# Pairing a minibinder with the edge of a UspA domain

The site on this UspA domain protein from Alicyclobacillus posed a mixed chemical problem. A strand offered backbone groups for hydrogen bonding, while the surrounding surface interleaved greasy side chains with charged ones. A binder had to cover the former without cutting the latter off from water or a partner.

Target sequence: MKHIVWAVDGSDCAWRAGDFARDFLEKWPEARLTAVFVHVPAVPTSEWTAEYAVQMEREAEKLAGELRGEIERRFAAFGPRVAFRVEHGAPAERIVRAADELGADLIVLGSHGKSTVDRLLMGSVSTAVLHRAKQAVLVVR

Starting minibinder, 92 residues: SEEEEEEEEEYIEEIAEEVGQFFAAFTRNGQEPEAFINLSNLKEEERKEFLREELEELAEKFRKENPDVDVEIYERGRNDIGIRIAKKREEQ

Predicted starting complex, target first:
């Protein structure tokens, strides 16, 4: 176990996935962790204005900052072994791309996003990651 | 042939070690994670069938040692297989 990618979006199941990532960092002292937040850019249409696009980008930056701060607090004991990245684009594609670029051995993510869903069901992002990734995938409900 | 057999044995051993790492995580956390270990390094269709048989034997061994955990072989597309590990929900 050398490198773990953890997909974060602020949901409870994503944070529970982070708890497993921390356990692996404790078990495998050489392991590194990169937390990845993927922002889906707003695409203006005739019904959307540039003002809404700017507001959505600001909200994404605010969430990314909150996630970074919370991750730094929760993972302080690991120091430079833990990094945080912001990606832009399609979540599953960017998560897997980040894992490929980093040479990750494991992708860890929650089964679904912030919306309330039956915990026996997997969301579209986790399903797409499972279909795309060559790495091992840990899904936490 | 001898080199191929040694490579296959090393590959199965690496898979067993990776699977074992996830069992340790399951027993420590107490939550209900679901692990999918993707085995994408399959060379030929014929070796895929042989590997599946070896993996079923490995899975049976893990099931006997870990009765509170489901271990299943799953297929991810035509040429890929994997190992799914999940805690049984009716253990209570």
């Amino acid at each position: 176990m050398k490198h773990i990618v953890w997909a974060v979006d602020g949901s409870d199941c994503a944070w529970r996935a982070g708890d497993f990532a921390r356990d692996f960092l404790e078990k495998w002292p050489e392991a590194r962790l990169t937390a990845v937040f993927v922002h889906v850019p707003a695409v203006p249409t005739s019904e959307w204005t540039a003002e809404y696009a700017v507001q959505m980008e600001r909200e994404a930056e605010k969430l990314a900052g909150e996630l970074r701060g919370e991750i730094e607090r929760r993972f302080a004991a690991f120091g430079p072994r833990v990094a945080f990245r912001v990606e832009h684009g399609a979540p599953a594609e960017r998560i897997v791309r980040a894992a490929d670029e980093l040479g990750a051995d494991l992708i860890v993510l929650g089964s679904h996003g912030k919306s309330t869903v039956d915990r026996l069901l997997m969301g579209s992002v986790s399903t797409a990651v499972l279909h795309r990734a060559k790495q091992a995938v840990l899904v936490v409900r | 042939s001898e080199e191929e057999e040694e490579e296959e044995e090393e590959y199965i051993e690496e898979i067993a070690e990776e699977v074992g790492q996830f069992f340790a995580a399951f027993t420590r956390n107490g939550q209900e994670p679901e692990a999918f270990i993707n085995l994408s390094n399959l060379k030929e269709e014929e070796r895929k069938e042989f590997l599946r048989e070896e993996l079923e034997e490995l899975a049976e061994k893990f099931r006997k040692e870990n009765p509170d955990v489901d271990v299943e072989i799953y297929e991810r597309g035509r040429n890929d297989i994997g190992i799914r590990i999940a805690k049984k929900r009716e253990e209570q």

All structures and outcomes here were computed rather than measured, with each substitution's effect inferred from the predicted complex.

Initially, the binder's first strand paired with the target's Val137 and Val139, and its first helix lay against the target's Phe24. Each mutant was built on, and compared with, the best design up to that point, called the working design.

## The helix and its neighboring strand

Q21I+F22M+N29L+S40Y made the modelled interaction weaker. The binder's Phe22 had rested on the target's Phe24, while the other three positions had made little or no contact. The mutant could not be placed reliably, leaving the cause unresolved.

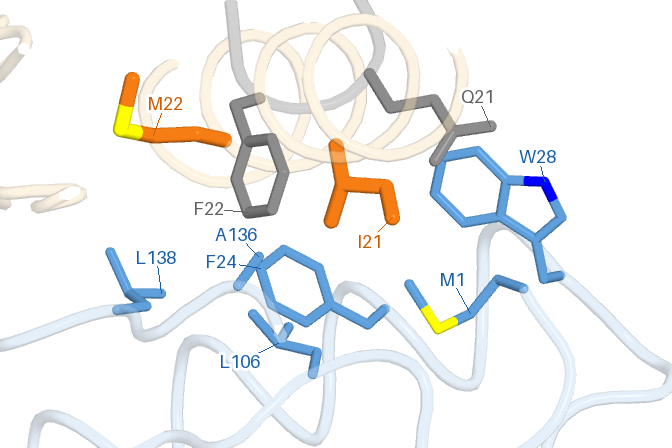
F22M and Q21I near the target's Met1, Phe24, Trp28 and Leu138, with old side chains gray, new ones orange and target residues blue. Dashes in these pictures mark polar contacts in a single prediction; the text counts only contacts that most of the models share.

E32S+P33K+F36M+R89S was disfavored by the calculation. It replaced the binder's Pro33, which had touched the target's Phe20, and Phe36, which had covered the target's Leu130 and Val139. Disturbing both nonpolar contacts may have mattered, but no dependable arrangement emerged to show it.

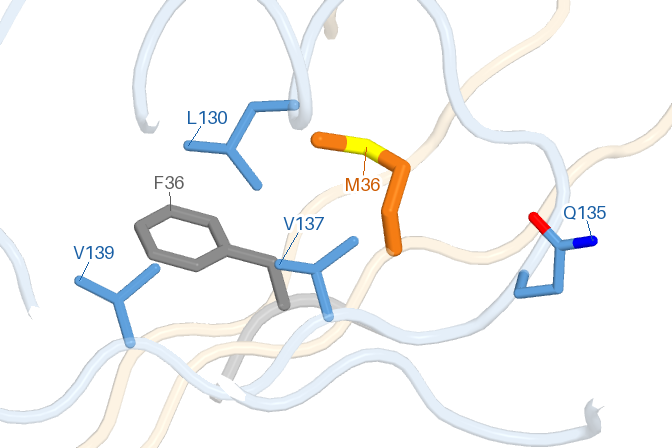
F36M, overlaid on the earlier pose, beside the target's Leu130, Val137 and Val139.

With E18K+Q21D+Q31R+P33E, the modelled interaction also weakened, and the binder's placement was uncertain. Its Gln31 and Pro33 had both leaned on the target's Phe20, a ring that may have been a poor neighbor for the new charges.

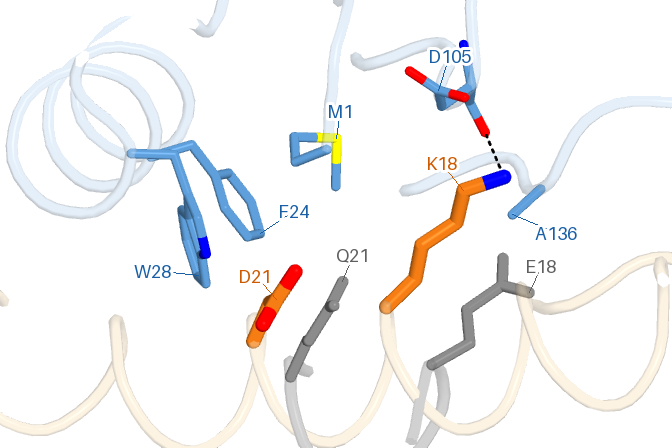
E18K and Q21D near the target's Met1, Trp28 and Asp105.

A35L made the modelled interaction much stronger and entered the working design. The binder's Ala35 had only grazed the target's Val137 and Leu138, whereas leucine packed against Leu138, plausibly burying greasy surface that a methyl group could not reach. The binder's helix contacts changed too: Gln21 gained a hydrogen bond to the backbone of the target's Met1, while Phe22 left the target's Phe24.

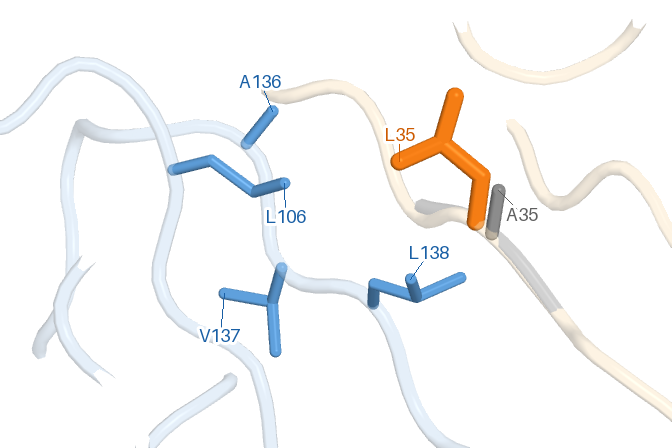
A35L among the target's Leu106, Ala136, Val137 and Leu138.

N38I was strongly disfavored by the calculation. The binder's Asn38 had brushed the target's Ala133 and Lys134, and isoleucine made similarly faint contact with Leu130 and Lys134. Yet the binder shifted, and its Gln21 lost the target's Met1 and Trp28. The local contacts did not explain so large an effect.

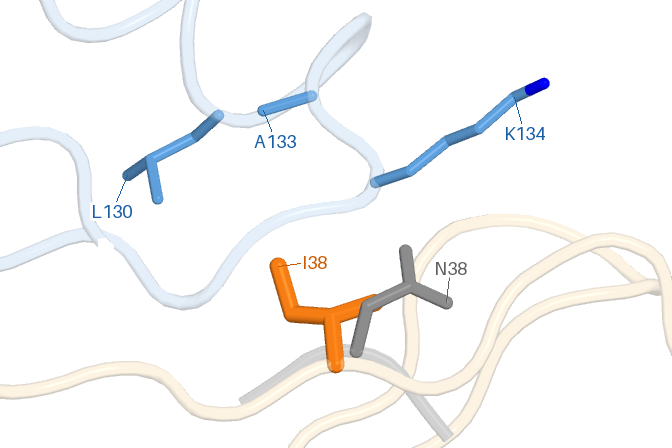
N38I beside the target's Leu130, Ala133 and Lys134.

Q21H+A25P+E34G+L35H left the modelled interaction much weaker, with no trustworthy pose. The binder's Ala25 had packed on the target's Phe20 and Phe24, and proline can disrupt a helix. Glycine might have loosened the paired strand, and histidine displaced the leucine that met the target's Leu138. Any of these could have contributed.

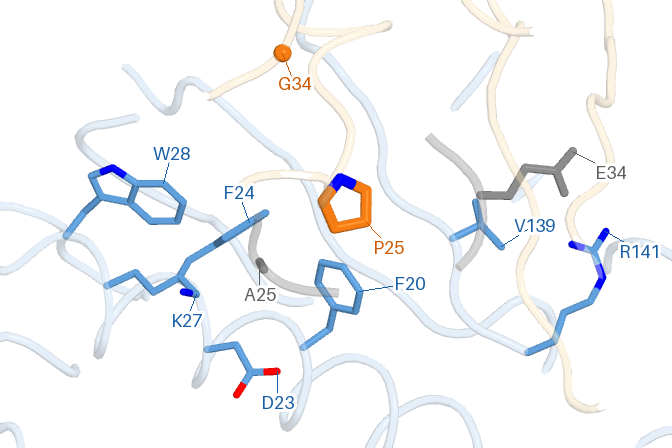
A25P and E34G, overlaid on the earlier pose, with the target's Phe20, Phe24, Val139 and Arg141.

Q21A was favored by the calculation and was carried forward. The binder's Gln21 had touched the target's Met1 and Trp28; alanine gave up the hydrogen bond to Met1 and nestled against Phe24 and Trp28. The binder's Arg28 also gained salt bridges to the target's Asp23 and Glu26. A small, helix-friendly side chain probably let the helix settle better against the aromatic rings.

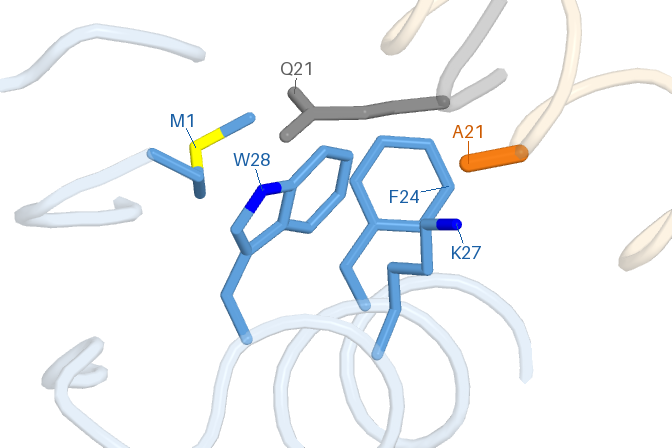
Q21A next to the target's Met1, Phe24, Lys27 and Trp28.

## Side chains around the strand pairing

Under A25R+E34K+F36M+R76G, the modelled interaction became much weaker and the pose could no longer be trusted. Arginine may have crowded the spot where the binder's Ala25 met the target's Phe20 and Asp23. The binder also lost the Phe36 ring that had spanned the target's Leu130, Val137 and Val139, though neither change was tested alone.

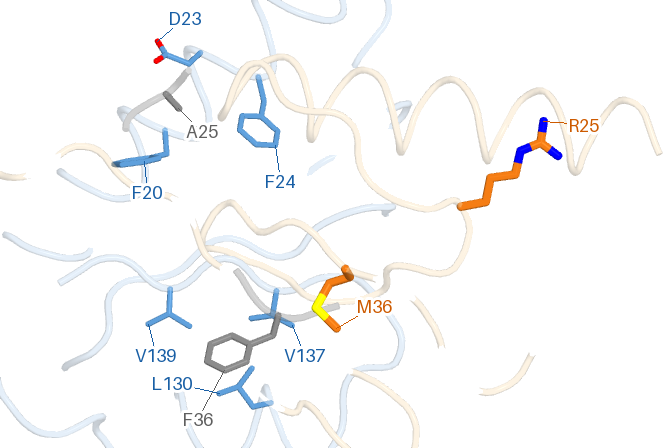
F36M and A25R, overlaid on the earlier pose, with the target's Phe20, Asp23, Leu130 and Val139.

The calculation heavily disfavored E17M+P33F+F36N+N38Y. The binder's Asn36 kept the backbone hydrogen bond to the target's Val137 and still touched Leu130, but no longer packed on either valine. Its Phe33 added contact with the target's Leu138, and its Tyr38 met Leu130 in place of Lys134. The pose shifted, and the new aromatic contacts evidently did not offset the losses.

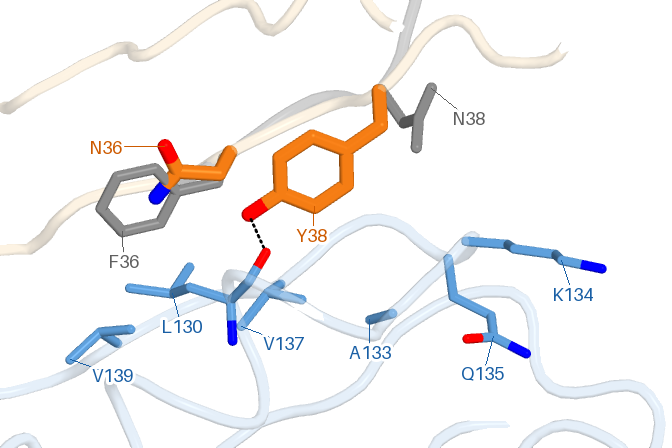
F36N and N38Y near the target's Leu130, Lys134, Val137 and Val139.

F22M weakened the modelled interaction, although both side chains packed on the target's Leu138. Elsewhere, the binder's Glu14 came close to the target's like-charged Asp105, and its Gln31 lost a hydrogen bond to the target's Arg16. The cost may have come from these small rearrangements.

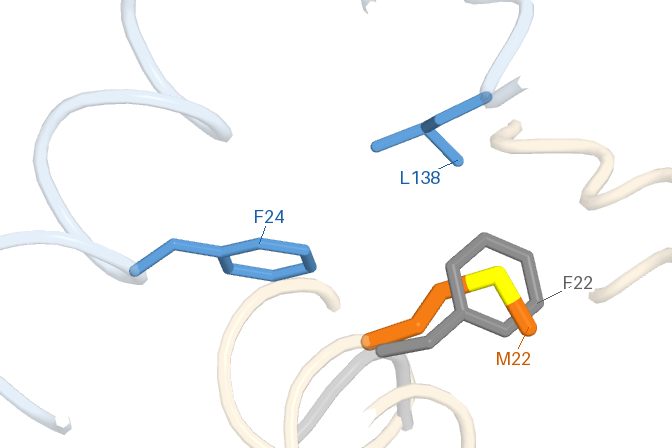
F22M beside the target's Phe24 and Leu138.

E34S left the modelled interaction essentially unchanged and was not kept. Serine preserved the hydrogen bond to the target's Val139, understandably, since that bond joined two backbones.

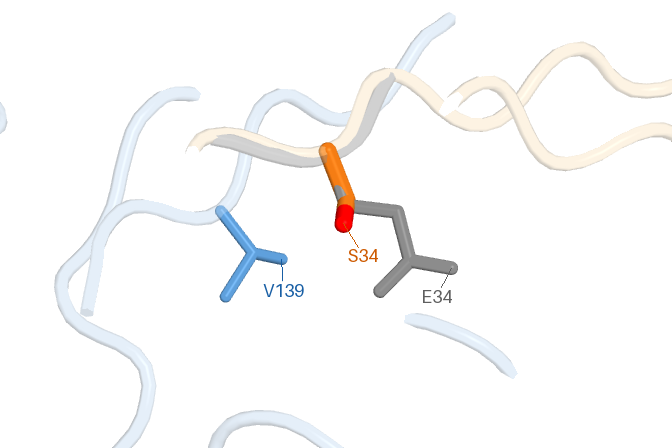
E34S opposite the target's Val139.

## The helix end, loop and strands

E18Q+N29H+P33A+R76Y strengthened the modelled interaction, and all four substitutions joined the working design. The binder's His29 kept asparagine's hydrogen bond to the target's Asp23 and added one to the backbone of Asp19. Its Ala33 touched the target's Val140 as well as Phe20, and its Tyr76 packed on the target's Leu130, which arginine had only skimmed. Its Gln18 still met the target's Met1.

The binder's Glu32 also gained a backbone hydrogen bond with the target's Arg141, perhaps because removing the neighboring proline let the strand pairing extend. No single substitution could be given the credit.

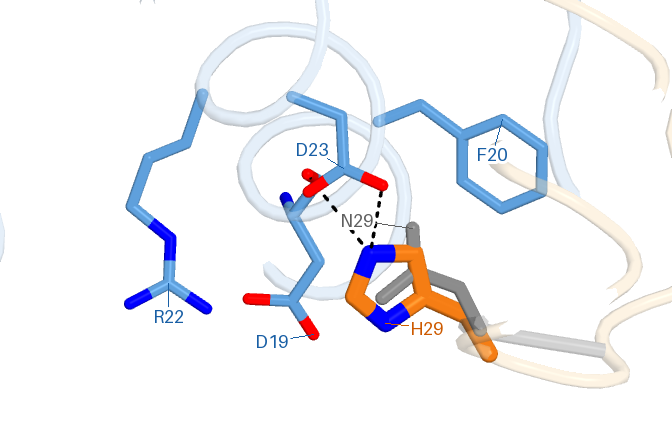
N29H with the target's Asp19, Phe20, Arg22 and Asp23.

F22L+Q31Y+A33S+E34A made no appreciable difference to the calculation and was set aside. The binder's Tyr31 spread over the target's Arg16, Asp19, Phe20 and Val140, hydrogen bonding to Asp19 instead of Arg16, and its Ser33 kept alanine's contacts. Meanwhile its Leu22 lost the target's Leu138, and its Ala34 could not form a salt bridge with the target's Arg141. Gains and losses may have cancelled.

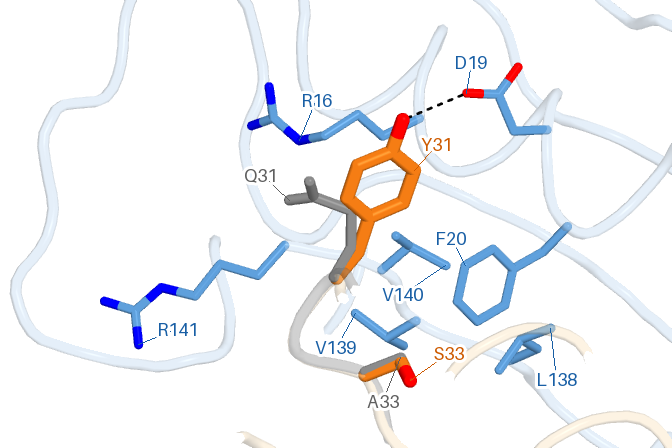
Q31Y and A33S near the target's Arg16, Asp19, Phe20 and Val140.

With L35K, the modelled interaction got weaker. Leucine had packed on the target's Leu138, but lysine only grazed Leu106, Ala136, Val137 and Leu138, and several polar contacts elsewhere disappeared. A flexible, charged side chain seemed a poor match for these nonpolar neighbors.

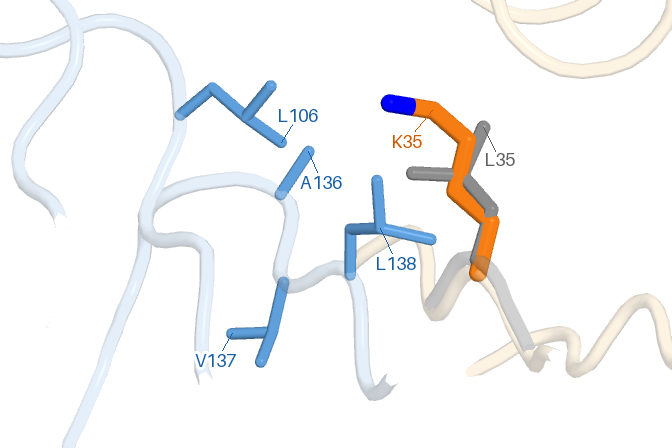
L35K among the target's Leu106, Ala136, Val137 and Leu138.

E34S, tried on the updated working design, was again neutral in the calculation and was not adopted. This time it removed a salt bridge to the target's Arg141 while keeping the backbone bond to Val139, suggesting that the charge pair added little.

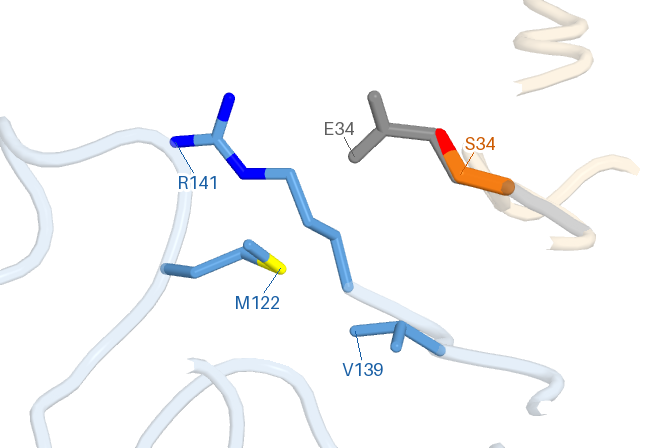
E34S with the target's Met122, Val139 and Arg141.

R28H left the modelled interaction about the same, so arginine stayed. The binder's salt bridges to the target's Asp23 and Glu26 gave way to a hydrogen bond with Asp23, and packing on that residue persisted. Apparently a polar partner was enough here.

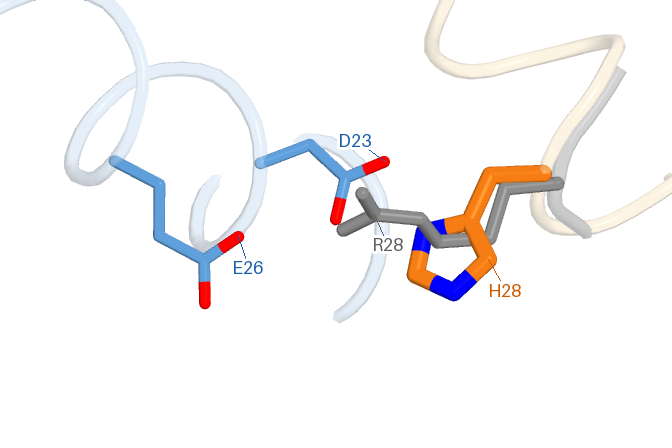
R28H facing the target's Asp23 and Glu26.

## What this target wants from a binder

The best design carried E18Q+Q21A+N29H+P33A+A35L+R76Y. Its modelled interaction was much stronger than the starting design's, and its interface was predicted with confidence.

Final sequence: SEEEEEEEEEYIEEIAEQVGAFFAAFTRHGQEAELFINLSNLKEEERKEFLREELEELAEKFRKENPDVDVEIYEYGRNDIGIRIAKKREEQ

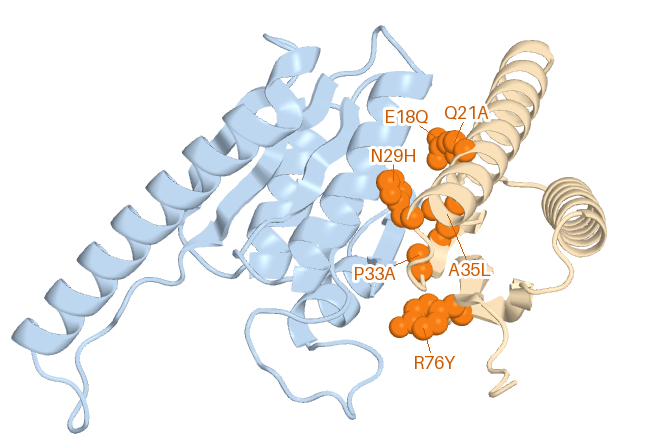
The whole final complex, with the target pale blue, the binder pale orange and side chains that differ from the start as orange spheres.

The predictions favored a binder strand paired, through positions 32, 34 and 36, with the backbone of the target's Arg141, Val139 and Val137. The clearest side-chain preferences were leucine at binder position 35, against the target's Leu138, and a small alanine at 21, against the target's Phe24 and Trp28. Phenylalanine beat methionine at binder position 22, and asparagine beat isoleucine at 38.

With support only from combined mutants, they also favored keeping the binder's Phe36 over the target's Leu130 and Val139, small residues at 25 and 33 beside the target's Phe20, histidine at 29 near the target's Asp19 and Asp23, and tyrosine at 76 on the target's Leu130.

The salt bridges from binder positions 28 and 34 each appeared dispensable. The calculations argued against a charge at 35 and, more tentatively, against proline or arginine at 25 and replacing the ring at 36. Overall, they favored close nonpolar packing around an intact strand pairing.